# Editing a nanobody against a bacterial cupin domain-containing protein

The target, a cupin domain-containing protein from bacteria: MNVTILPIPTSSRELLANANGWRETVVPPGTSIAKHYHDFQAFYYTFGIPKMKTDEGEVTLPEAAMVVVPSGVVHGWIGPDCQLGSAVGHFHEGHGYHYVEENENSAVLNN

The starting nanobody, numbered sequentially: EVQLVESGGGLVQAGGSLRLSCVASGIILRKNANAWYRQPPGNERDWVATINGDKTKYADSVKGRFTVSRDNAKNTLYLQMNSLEPEDTATYYCWDLKSQIWGQGTLVTVSS

Computed backbone of the complex, before any changes:
């Protein structure tokens, strides 16, 4: 798996919150985002200890992390086991998403 | 237009009960995961409960006191709140995962 995961300070979320183009996807406990890939390298900033779905299994993330996903690499998101508010934030627009998973418990986002 | 509209908030004494409703339009709740959040005065929005298919999950602070449910015929999400405590005072929001839409909120005030 060629995903890069770099821990970042939790205070980074406040700095990003008002940045132009910043978008957060909220993933509550008990929910998930379906596996997909992009036609580009994706940069994510994750908070609240979500898990990442991969073709090799689930990956537990640091409390706050920058996650770099190369073009074509399949991934998805799982809400945390704990009660912290969690989010997957990014600056990329809602295009180039190619969903490869379909089930009643995983969301396919409109973006 | 997608909308979520909460109602049922109000003033209640500690130990009392309230039932919150969230009516959805422009989306179908049963095909999705939904959650309740709350925002205490001066604080951040906290997760309260999730309903996803037939499964429910609750924050530790409300487990055993609150019940989340859906009425699919009315496209409505509910939160039954029993044994209310002053710490439950907050604006309560419903949330839809697929659309990433919040409602406008309904205020619950629990007096001691």
């Amino acid at each position: 798996m060629n995903v890069t995961i770099l821990p970042i300070p939790t205070s980074s979320r406040e700095l990003l919150a008002n940045a132009n183009g910043w978008r957060e996807t909220v993933v509550p406990p008990g929910t998930s985002i379906a596996k997909h890939y992009h036609d580009f390298q994706a940069f994510y900033y994750t908070f609240g200890i979500p898990k990442m779905k991969t073709d090799e299994g689930e990956v537990t993330l640091p409390e706050a992390a920058m996650v770099v996903v190369p073009s074509g690499v399949v991934h998805g998101w799982i809400g945390p086991d704990c009660q912290l508010g969690s989010a997957v934030g990014h600056f990329h627009e809602g295009h180039g998403y190619h969903y490869v998973e379909e089930n009643e418990n995983s969301a396919v986002l409109n973006n | 237009e997608v909308q979520l509209v909460e109602s049922g908030g109000g003033l209640v004494q500690a130990g009392g009960s309230l039932r919150l409703s969230c009516v959805a339009s422009g989306i179908i709740l049963r095909k999705n995961a939904n959650a309740w959040y709350r925002q205490p005065p001066g604080n951040e929005r906290d997760w309260v409960a999730t309903i996803n298919g037939d499964k429910t999950k609750y924050a530790d602070s409300v487990k055993g006191r609150f019940t989340v449910s859906r009425d699919n015929a009315k496209n409505t999400l509910y939160l039954q709140m029993n044994s209310l405590e002053p710490e439950d005072t907050a604006t309560y929001y419903c949330w839809d995962l697929k659309s990433q839409i919040w409602g406008q909120g309904t205020l619950v005030t629990v007096s001691s």

All structures and changes in binding described here are predictions, not measurements.

## Round 1: Tyr52, Met97 and Arg100

The binder takes tyrosine in place of Asn52, methionine in place of Leu97 and arginine in place of Gln100. Asn52 hydrogen-bonds to the target's Gly30 backbone, Leu97 rests against target Thr31 and Ala107, and Gln100 touches target Thr25 and bonds to the Val26 backbone.

The variant ranks far worse, so the starting design remains the running best. No reliable binding position emerges, which leaves the cause open.

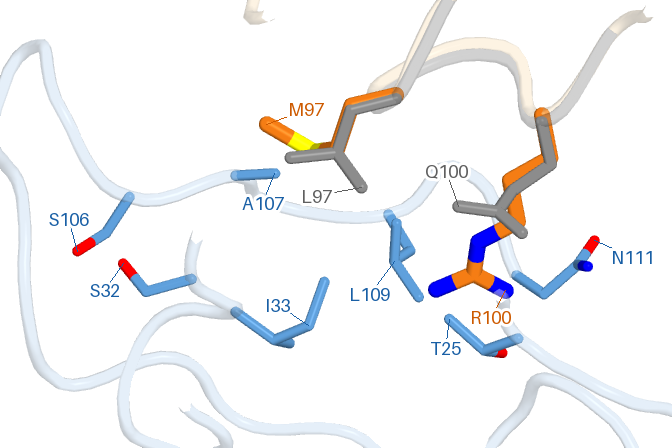
Met97 and Arg100 (orange) and the old side chains (gray) in the earlier pose, with target Thr25, Ala107 and Leu109 (blue). In every panel, a dashed line is a polar contact in that particular model; the discussion ignores those that don't recur across predictions.

## Round 2: Ala50 and Gln97

Alanine goes in place of Thr50, which bonds to the target's Pro29 backbone and touches Gly30. Glutamine goes in place of Leu97, beside target Thr31 and Ala107.

This design ranks far lower and is dropped. Its placement is uncertain, but removing a hydrogen-bonding hydroxyl and making a hydrophobic contact polar could each be costly.

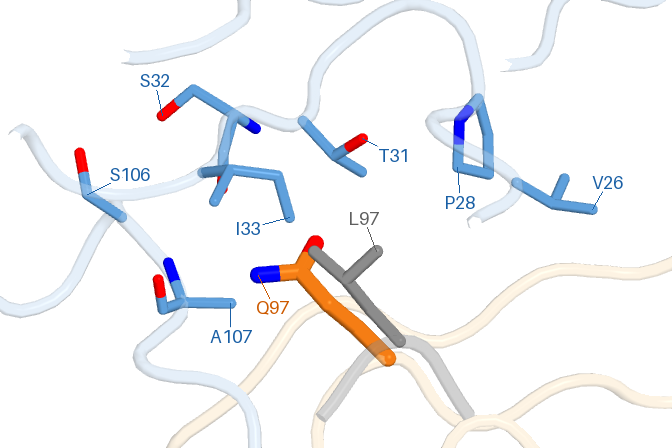
Gln97 overlaid on the earlier pose, with target Pro28, Thr31 and Ala107.

## Round 3: His52, Tyr57 and Trp98

The edits are histidine in place of Asn52, tyrosine in place of Lys57 and tryptophan in place of Lys98. On the target, Asn52 bonds to Gly30, Lys57 lies against Pro29, and Lys98 grazes Val108 through Asn110.

The result is expected to be a much weaker binder and is not kept. Three new rings may crowd the site, though there is no dependable complex to show it.

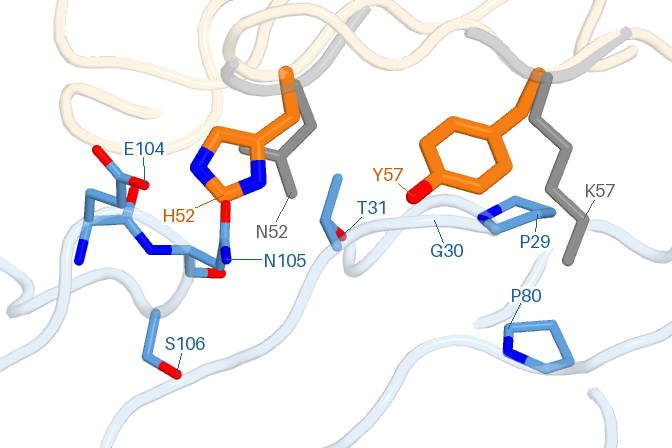
His52 and Tyr57 overlaid on the earlier pose, with target Pro29, Gly30 and Asn105.

## Round 4: Gln52, Phe95 and Thr99

This round puts glutamine in place of Asn52, phenylalanine in place of Trp95 and threonine in place of Ser99. Asn52 bonds to target Gly30, Trp95 covers target Val26 and Pro28, and Ser99 has no lasting partner.

The design ranks better and becomes the running best. The longer Gln52 gives up the Gly30 bond but reaches target Thr31, Ser32 and Asn105, bonding to the Ser32 backbone. Binder Gly53 gains a backbone bond with target Glu104, although binder Asp54 now sits near that like charge. Phe95 keeps the tryptophan's contacts, suggesting that a single ring suffices, and Thr99 brushes target Asn110. No one edit can be credited.

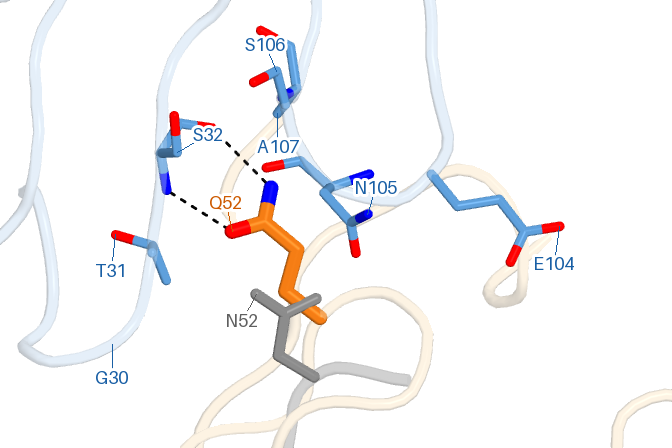
Glutamine in place of Asn52, with target Gly30, Ser32 and Asn105.

## Round 5: Asp97 and His99

Aspartate goes in place of Leu97, now nestled against target Thr31, Ile33 and Ala107, and histidine in place of Thr99, which skims target Asn110.

The pair ranks far lower and is set aside. The binder cannot be placed with confidence. One plausible reason is the cost of stripping water from a carboxylate in a largely nonpolar spot.

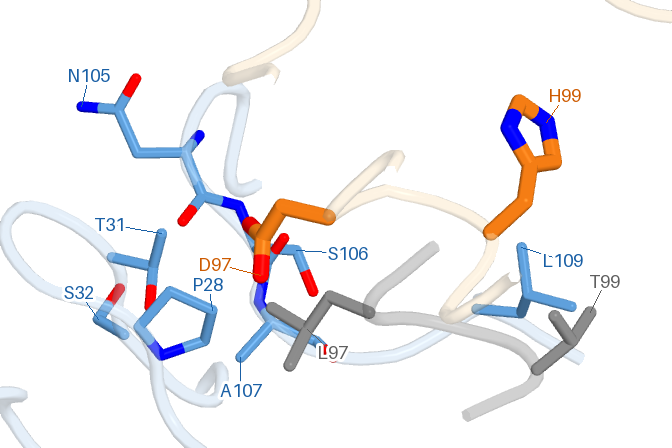
Asp97 and His99, with target Thr31, Ala107 and Leu109.

## Round 6: Asn52 and Tyr95

Asparagine returns in place of Gln52, which contacts target Thr31, Ser32 and Asn105. Tyrosine goes in place of Phe95, over target Val26 and Pro28.

This is a better predicted binder, and both edits carry forward. Tyr95 keeps the ring contacts and adds a hydrogen bond to the target's Val26 backbone. Asn52 regains target Gly30, while the binder's contacts with target Glu104, including the like-charge pairing, disappear. Binder Leu97 also reaches target Pro28, and binder Gln100 bonds to target Thr25. The tyrosine hydroxyl probably helps by anchoring a ring that already fits, but the two edits are not tested apart.

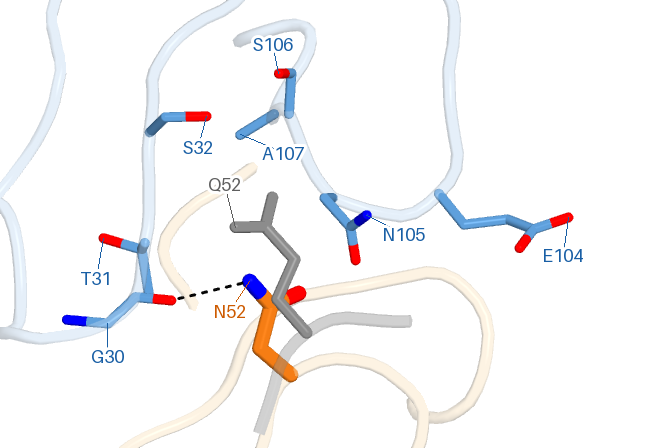
Asparagine in place of Gln52, with target Gly30, Ser32 and Glu104.

## Round 7: Ile57 and Ala95

The binder takes isoleucine in place of Lys57, which touches target Pro29 and Asp81, and alanine in place of Tyr95, the partner of target Val26 and Pro28.

It ranks far worse, leaving the running best unchanged. The nanobody docks differently, with Ile57 against target Ser12 and Leu15 and Ala95 without a steady contact. Losing the ring, the lysine or both may undermine the original site.

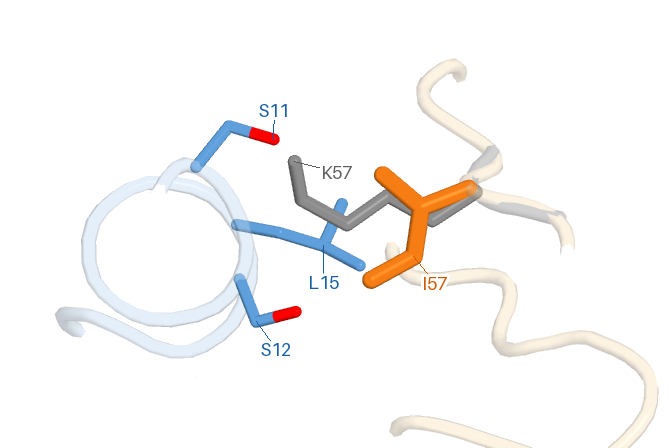
Ile57 with target Ser11, Ser12 and Leu15, the old binder overlaid on the new pose.

## Round 8: Phe29, Trp95 and Ser99

Here the binder has phenylalanine in place of Leu29, tryptophan in place of Tyr95 and serine in place of Thr99. Leu29 has no steady contact, Tyr95 bonds to target Val26, and Thr99 grazes target Asn110.

A much poorer predicted binder results, and it is discarded. Phe29 and Ser99 add no contacts. Trp95 still covers target Val26 and Pro28 but lacks the hydrogen bond, and binder Leu97 loses target Pro28 and Leu109. These losses seem to outweigh gains that include a salt bridge from binder Lys57 to target Asp81.

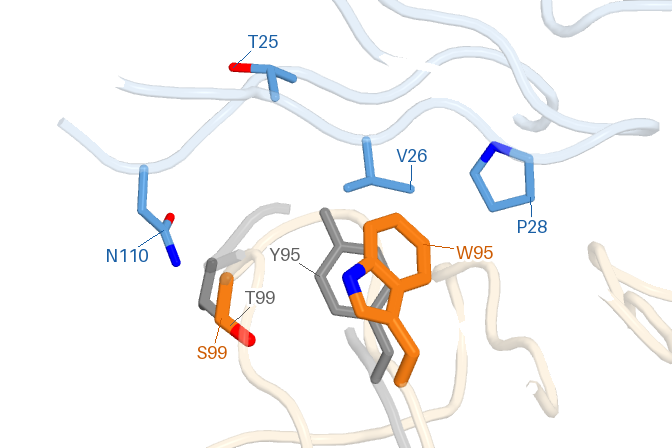
Trp95 and Ser99, with target Val26, Pro28 and Asn110.

## Round 9: Ile52, Pro57 and Ile97

Isoleucine goes in place of both Asn52 and Leu97, and proline in place of Lys57. On the target, Asn52 bonds to Gly30, Lys57 meets Pro29 and Asp81, and Leu97 sits among Pro28, Thr31, Ala107 and Leu109.

The variant ranks far lower and is dropped. The binder shifts, bringing Ile52 to target Phe43 and Met66 and Pro57 to target Phe91, while Ile97 hardly reaches the target. Isoleucine cannot replace the asparagine's side-chain hydrogen bond, and proline may distort CDR2.

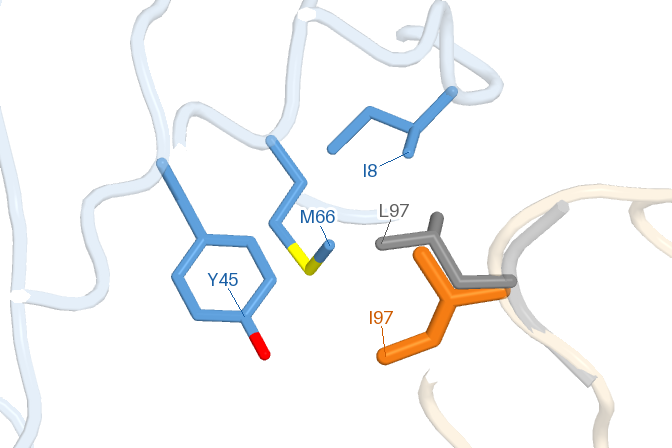
Ile97 with target Ile8, Tyr45 and Met66, the old binder overlaid on the new pose.

## Round 10: His52, Thr95 and Ala97

The edits are histidine in place of Asn52, threonine in place of Tyr95 and alanine in place of Leu97. Asn52 and Tyr95 bond to the target backbone, and Tyr95 and Leu97 both touch target Pro28.

Expected to be a far weaker binder, this design is not kept. It has no trustworthy pose, but the smaller residues at 95 and 97 would plausibly leave target Pro28 uncovered.

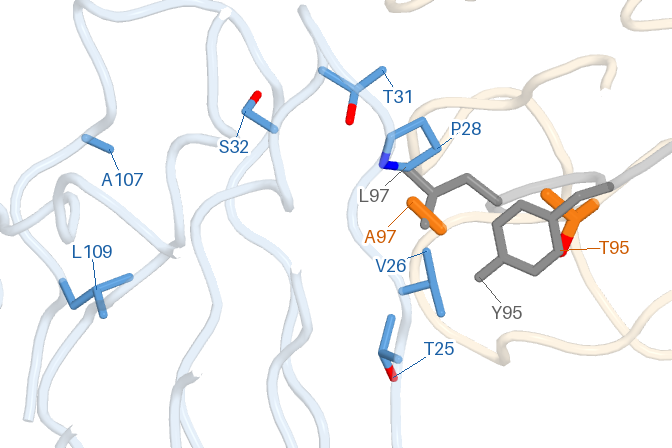
Ala97 and Thr95, with target Val26, Pro28 and Ala107.

## Round 11: Asn97 and Lys100

Asparagine goes in place of Leu97, among target Pro28, Thr31, Ala107 and Leu109. Lysine goes in place of Gln100, which bonds to target Thr25.

The design ranks far worse, and the running best stands. No convincing complex forms. Asparagine is near leucine in size but polar, so lost hydrophobic contact is a possible cause, as is the lysine.

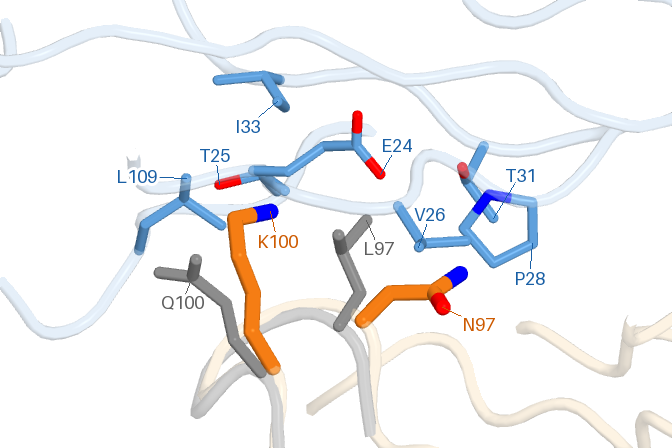
Asn97 and Lys100 overlaid on the earlier pose, with target Thr25, Pro28 and Leu109.

## Round 12: Ala52, Ile97 and Ile99

This round tries alanine in place of Asn52 and isoleucine in place of both Leu97 and Thr99. Their target partners are, respectively, Gly30, the patch around Pro28 and Ala107, and, faintly, Asn110.

The variant ranks lower and is set aside. In a shifted pose, Ala52 meets target Leu109, Ile97 retains target Pro28 and Ala107, and Ile99 skims target Arg23. Binder Thr50 loses its bond to target Pro29. New nonpolar contacts apparently do not repay the lost bonds to the target backbone.

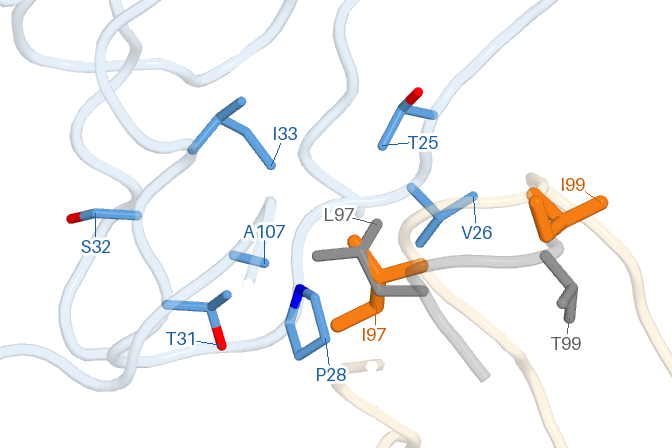
Ile97 and Ile99, with target Pro28, Thr31 and Ala107.

## Round 13: Ser30, Trp95 and Ser99

The binder takes serine in place of Arg30, tryptophan in place of Tyr95 and serine in place of Thr99. Arg30 has no steady partner, Tyr95 bonds to target Val26, and Thr99 brushes target Asn110.

This combination ranks far worse and is dropped. Neither serine gains a contact. As in round 8, Trp95 lacks the hydrogen bond and binder Leu97 loses target Pro28 and Leu109. Binder Lys98 also loses its backbone bond with target Asn110. The shared Trp95 and Ser99 may unsettle CDR3.

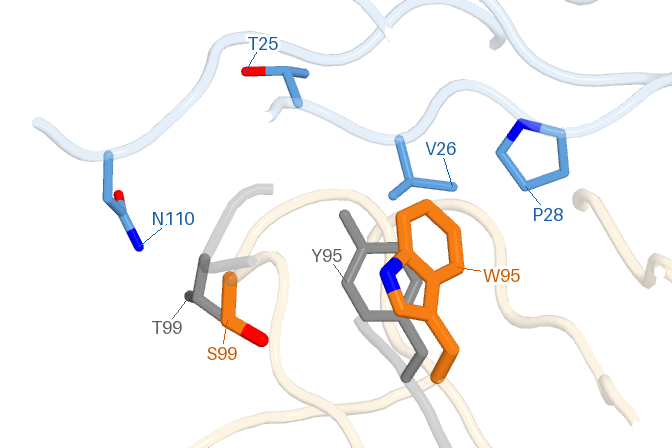
Trp95 and Ser99, with target Thr25, Val26, Pro28 and Asn110.

## Round 14: Leu33, Asp50 and Phe98

Leucine goes in place of Ala33, aspartate in place of Thr50 and phenylalanine in place of Lys98. Ala33 touches target Thr31, Thr50 bonds to target Pro29, and Lys98 pairs backbone to backbone with target Asn110.

The design is a far poorer predicted binder and is discarded. Its position is unresolved. Leucine may be too bulky here, and a charged aspartate cannot donate a hydrogen bond to the proline's carbonyl as threonine can.

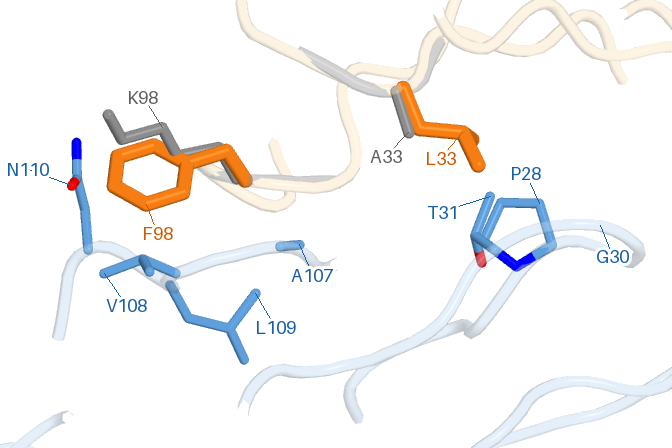
Phe98 and Leu33 overlaid on the earlier pose, with target Thr31, Val108 and Asn110.

## Round 15: Leu57 and Phe95

The edits are leucine in place of Lys57, beside target Pro29 and Asp81, and phenylalanine in place of Tyr95, which bonds to target Val26.

The variant ranks far lower and is not kept. It docks elsewhere, with Leu57 on target Ser11, Ser12 and Leu15, and Phe95 on target Phe43 and Met66. Phe95 fits the original site in round 4, so suspicion falls on position 57, where isoleucine finds the same alternative patch in round 7.

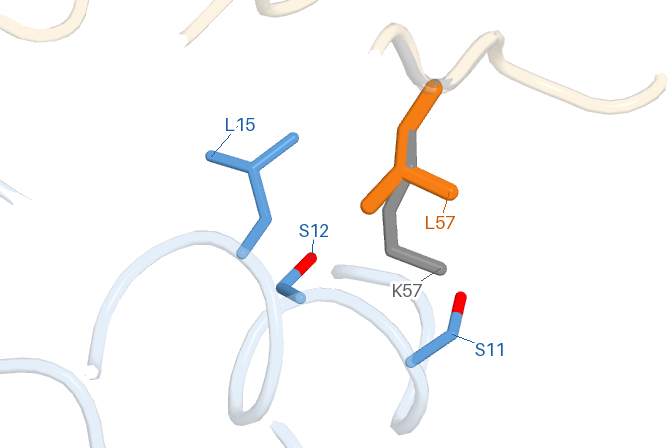
Leu57 with target Ser11, Ser12 and Leu15, the old binder overlaid on the new pose.

## Round 16: Tyr27 and Asn99

Tyrosine goes in place of Ile27, which has no steady target contact, and asparagine in place of Thr99, which only grazes target Asn110.

The design ranks higher and becomes the running best. Asn99 lies against target Asn110 and hydrogen-bonds to it. Binder Lys98 and Gln100 gain bonds to the target backbone at Val108 and Asn110, respectively, while Leu97 loses target Thr31. An amide that both donates and accepts hydrogen bonds probably helps fasten CDR3 to the target's C-terminal tail. Tyr27 finds no lasting partner, though an indirect contribution remains possible.

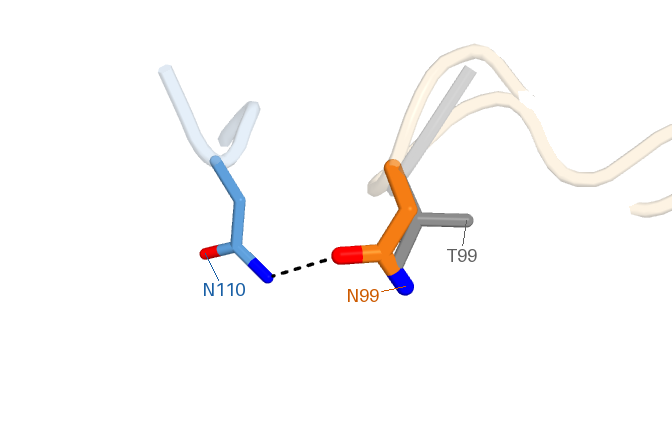
Asparagine in place of Thr99, with target Asn110.

## Round 17: Gln35, Leu95 and Tyr99

The binder takes glutamine in place of Ala35, leucine in place of Tyr95 and tyrosine in place of Asn99. Ala35 touches target Pro28, while Tyr95 and Asn99 bond to target Val26 and Asn110.

It is expected to be a much weaker binder and is dropped. In a different pose, Gln35 bonds to the target's Val26 backbone and Leu95 merely brushes target Thr25. Binder Tyr99 gains partners including target Asn103, Asn105 and Leu109, but these apparently cannot replace the fit around target Pro28.

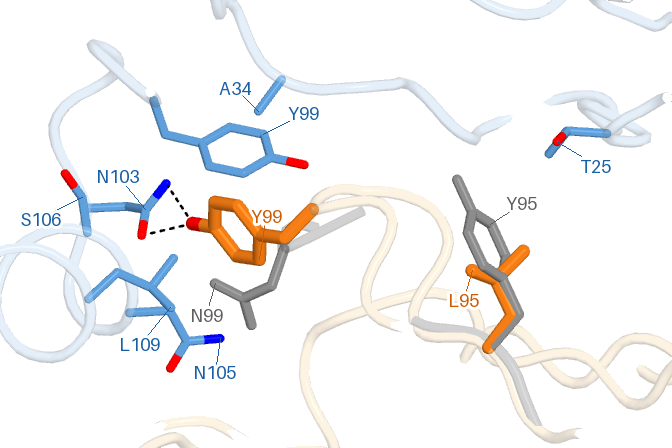
Binder Tyr99 and Leu95 with target Thr25, Asn103 and Leu109, the old binder overlaid on the new pose.

## Round 18: Phe29 and Trp95

Phenylalanine goes in place of Leu29, which lacks a steady contact, and tryptophan in place of Tyr95, which covers target Val26 and Pro28 and bonds to the Val26 backbone.

The variant ranks worse, so the running best stays. Phe29 gains no contact, and this time Trp95 keeps both the ring contacts and the hydrogen bond. The contacts therefore do not explain the drop.

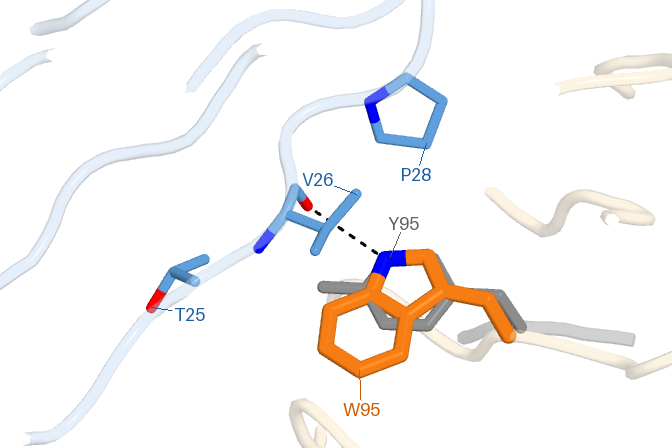
Tryptophan in place of Tyr95, with target Thr25, Val26 and Pro28.

## The best design and what this target wants

The best design overall comes from round 16 and ranks far better than the start. It carries tyrosine in place of Ile27, tyrosine in place of Trp95 and asparagine in place of Ser99, and its interface is predicted with confidence.

Its sequence: EVQLVESGGGLVQAGGSLRLSCVASGYILRKNANAWYRQPPGNERDWVATINGDKTKYADSVKGRFTVSRDNAKNTLYLQMNSLEPEDTATYYCYDLKNQIWGQGTLVTVSS

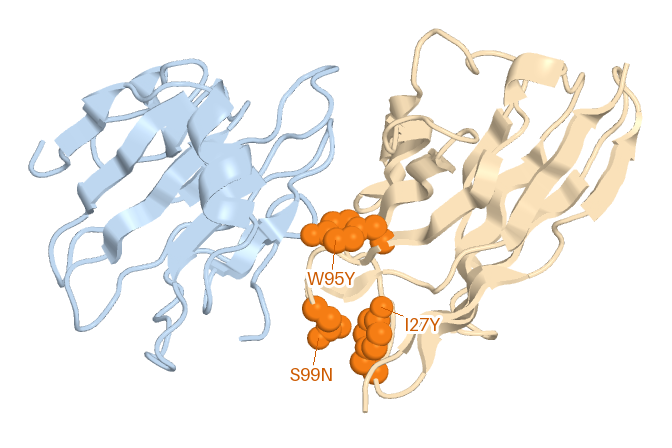
The whole final complex, with the target pale blue, the binder pale orange and side chains that differ from the start as orange spheres.

The predictions favor a binder that holds both the target's Thr25 to Thr31 segment and its C-terminal tail. In CDR3, that means tyrosine at 95 to cover target Val26 and Pro28 and bond to the backbone, and leucine at 97 to bridge target Pro28, Ala107 and Leu109. Binder Lys98, Asn99 and Gln100 supply hydrogen bonds to the tail.

In CDR2, they favor the compact hydrogen-bond donors Thr50 and Asn52 against the target's Pro29 and Gly30 backbone, and Lys57 beside target Pro29 and Asp81. The binder's small Ala33 and Ala35 and its framework rings Tyr37 and Trp47 line the same target segment.

They disfavor polar or small residues at binder position 97, nonaromatic residues at 95, hydrophobic replacements at 57 and rings at 52. Designs restoring tryptophan at 95 also rank lower. Since every round combines edits, these preferences are inferences from recurring patterns.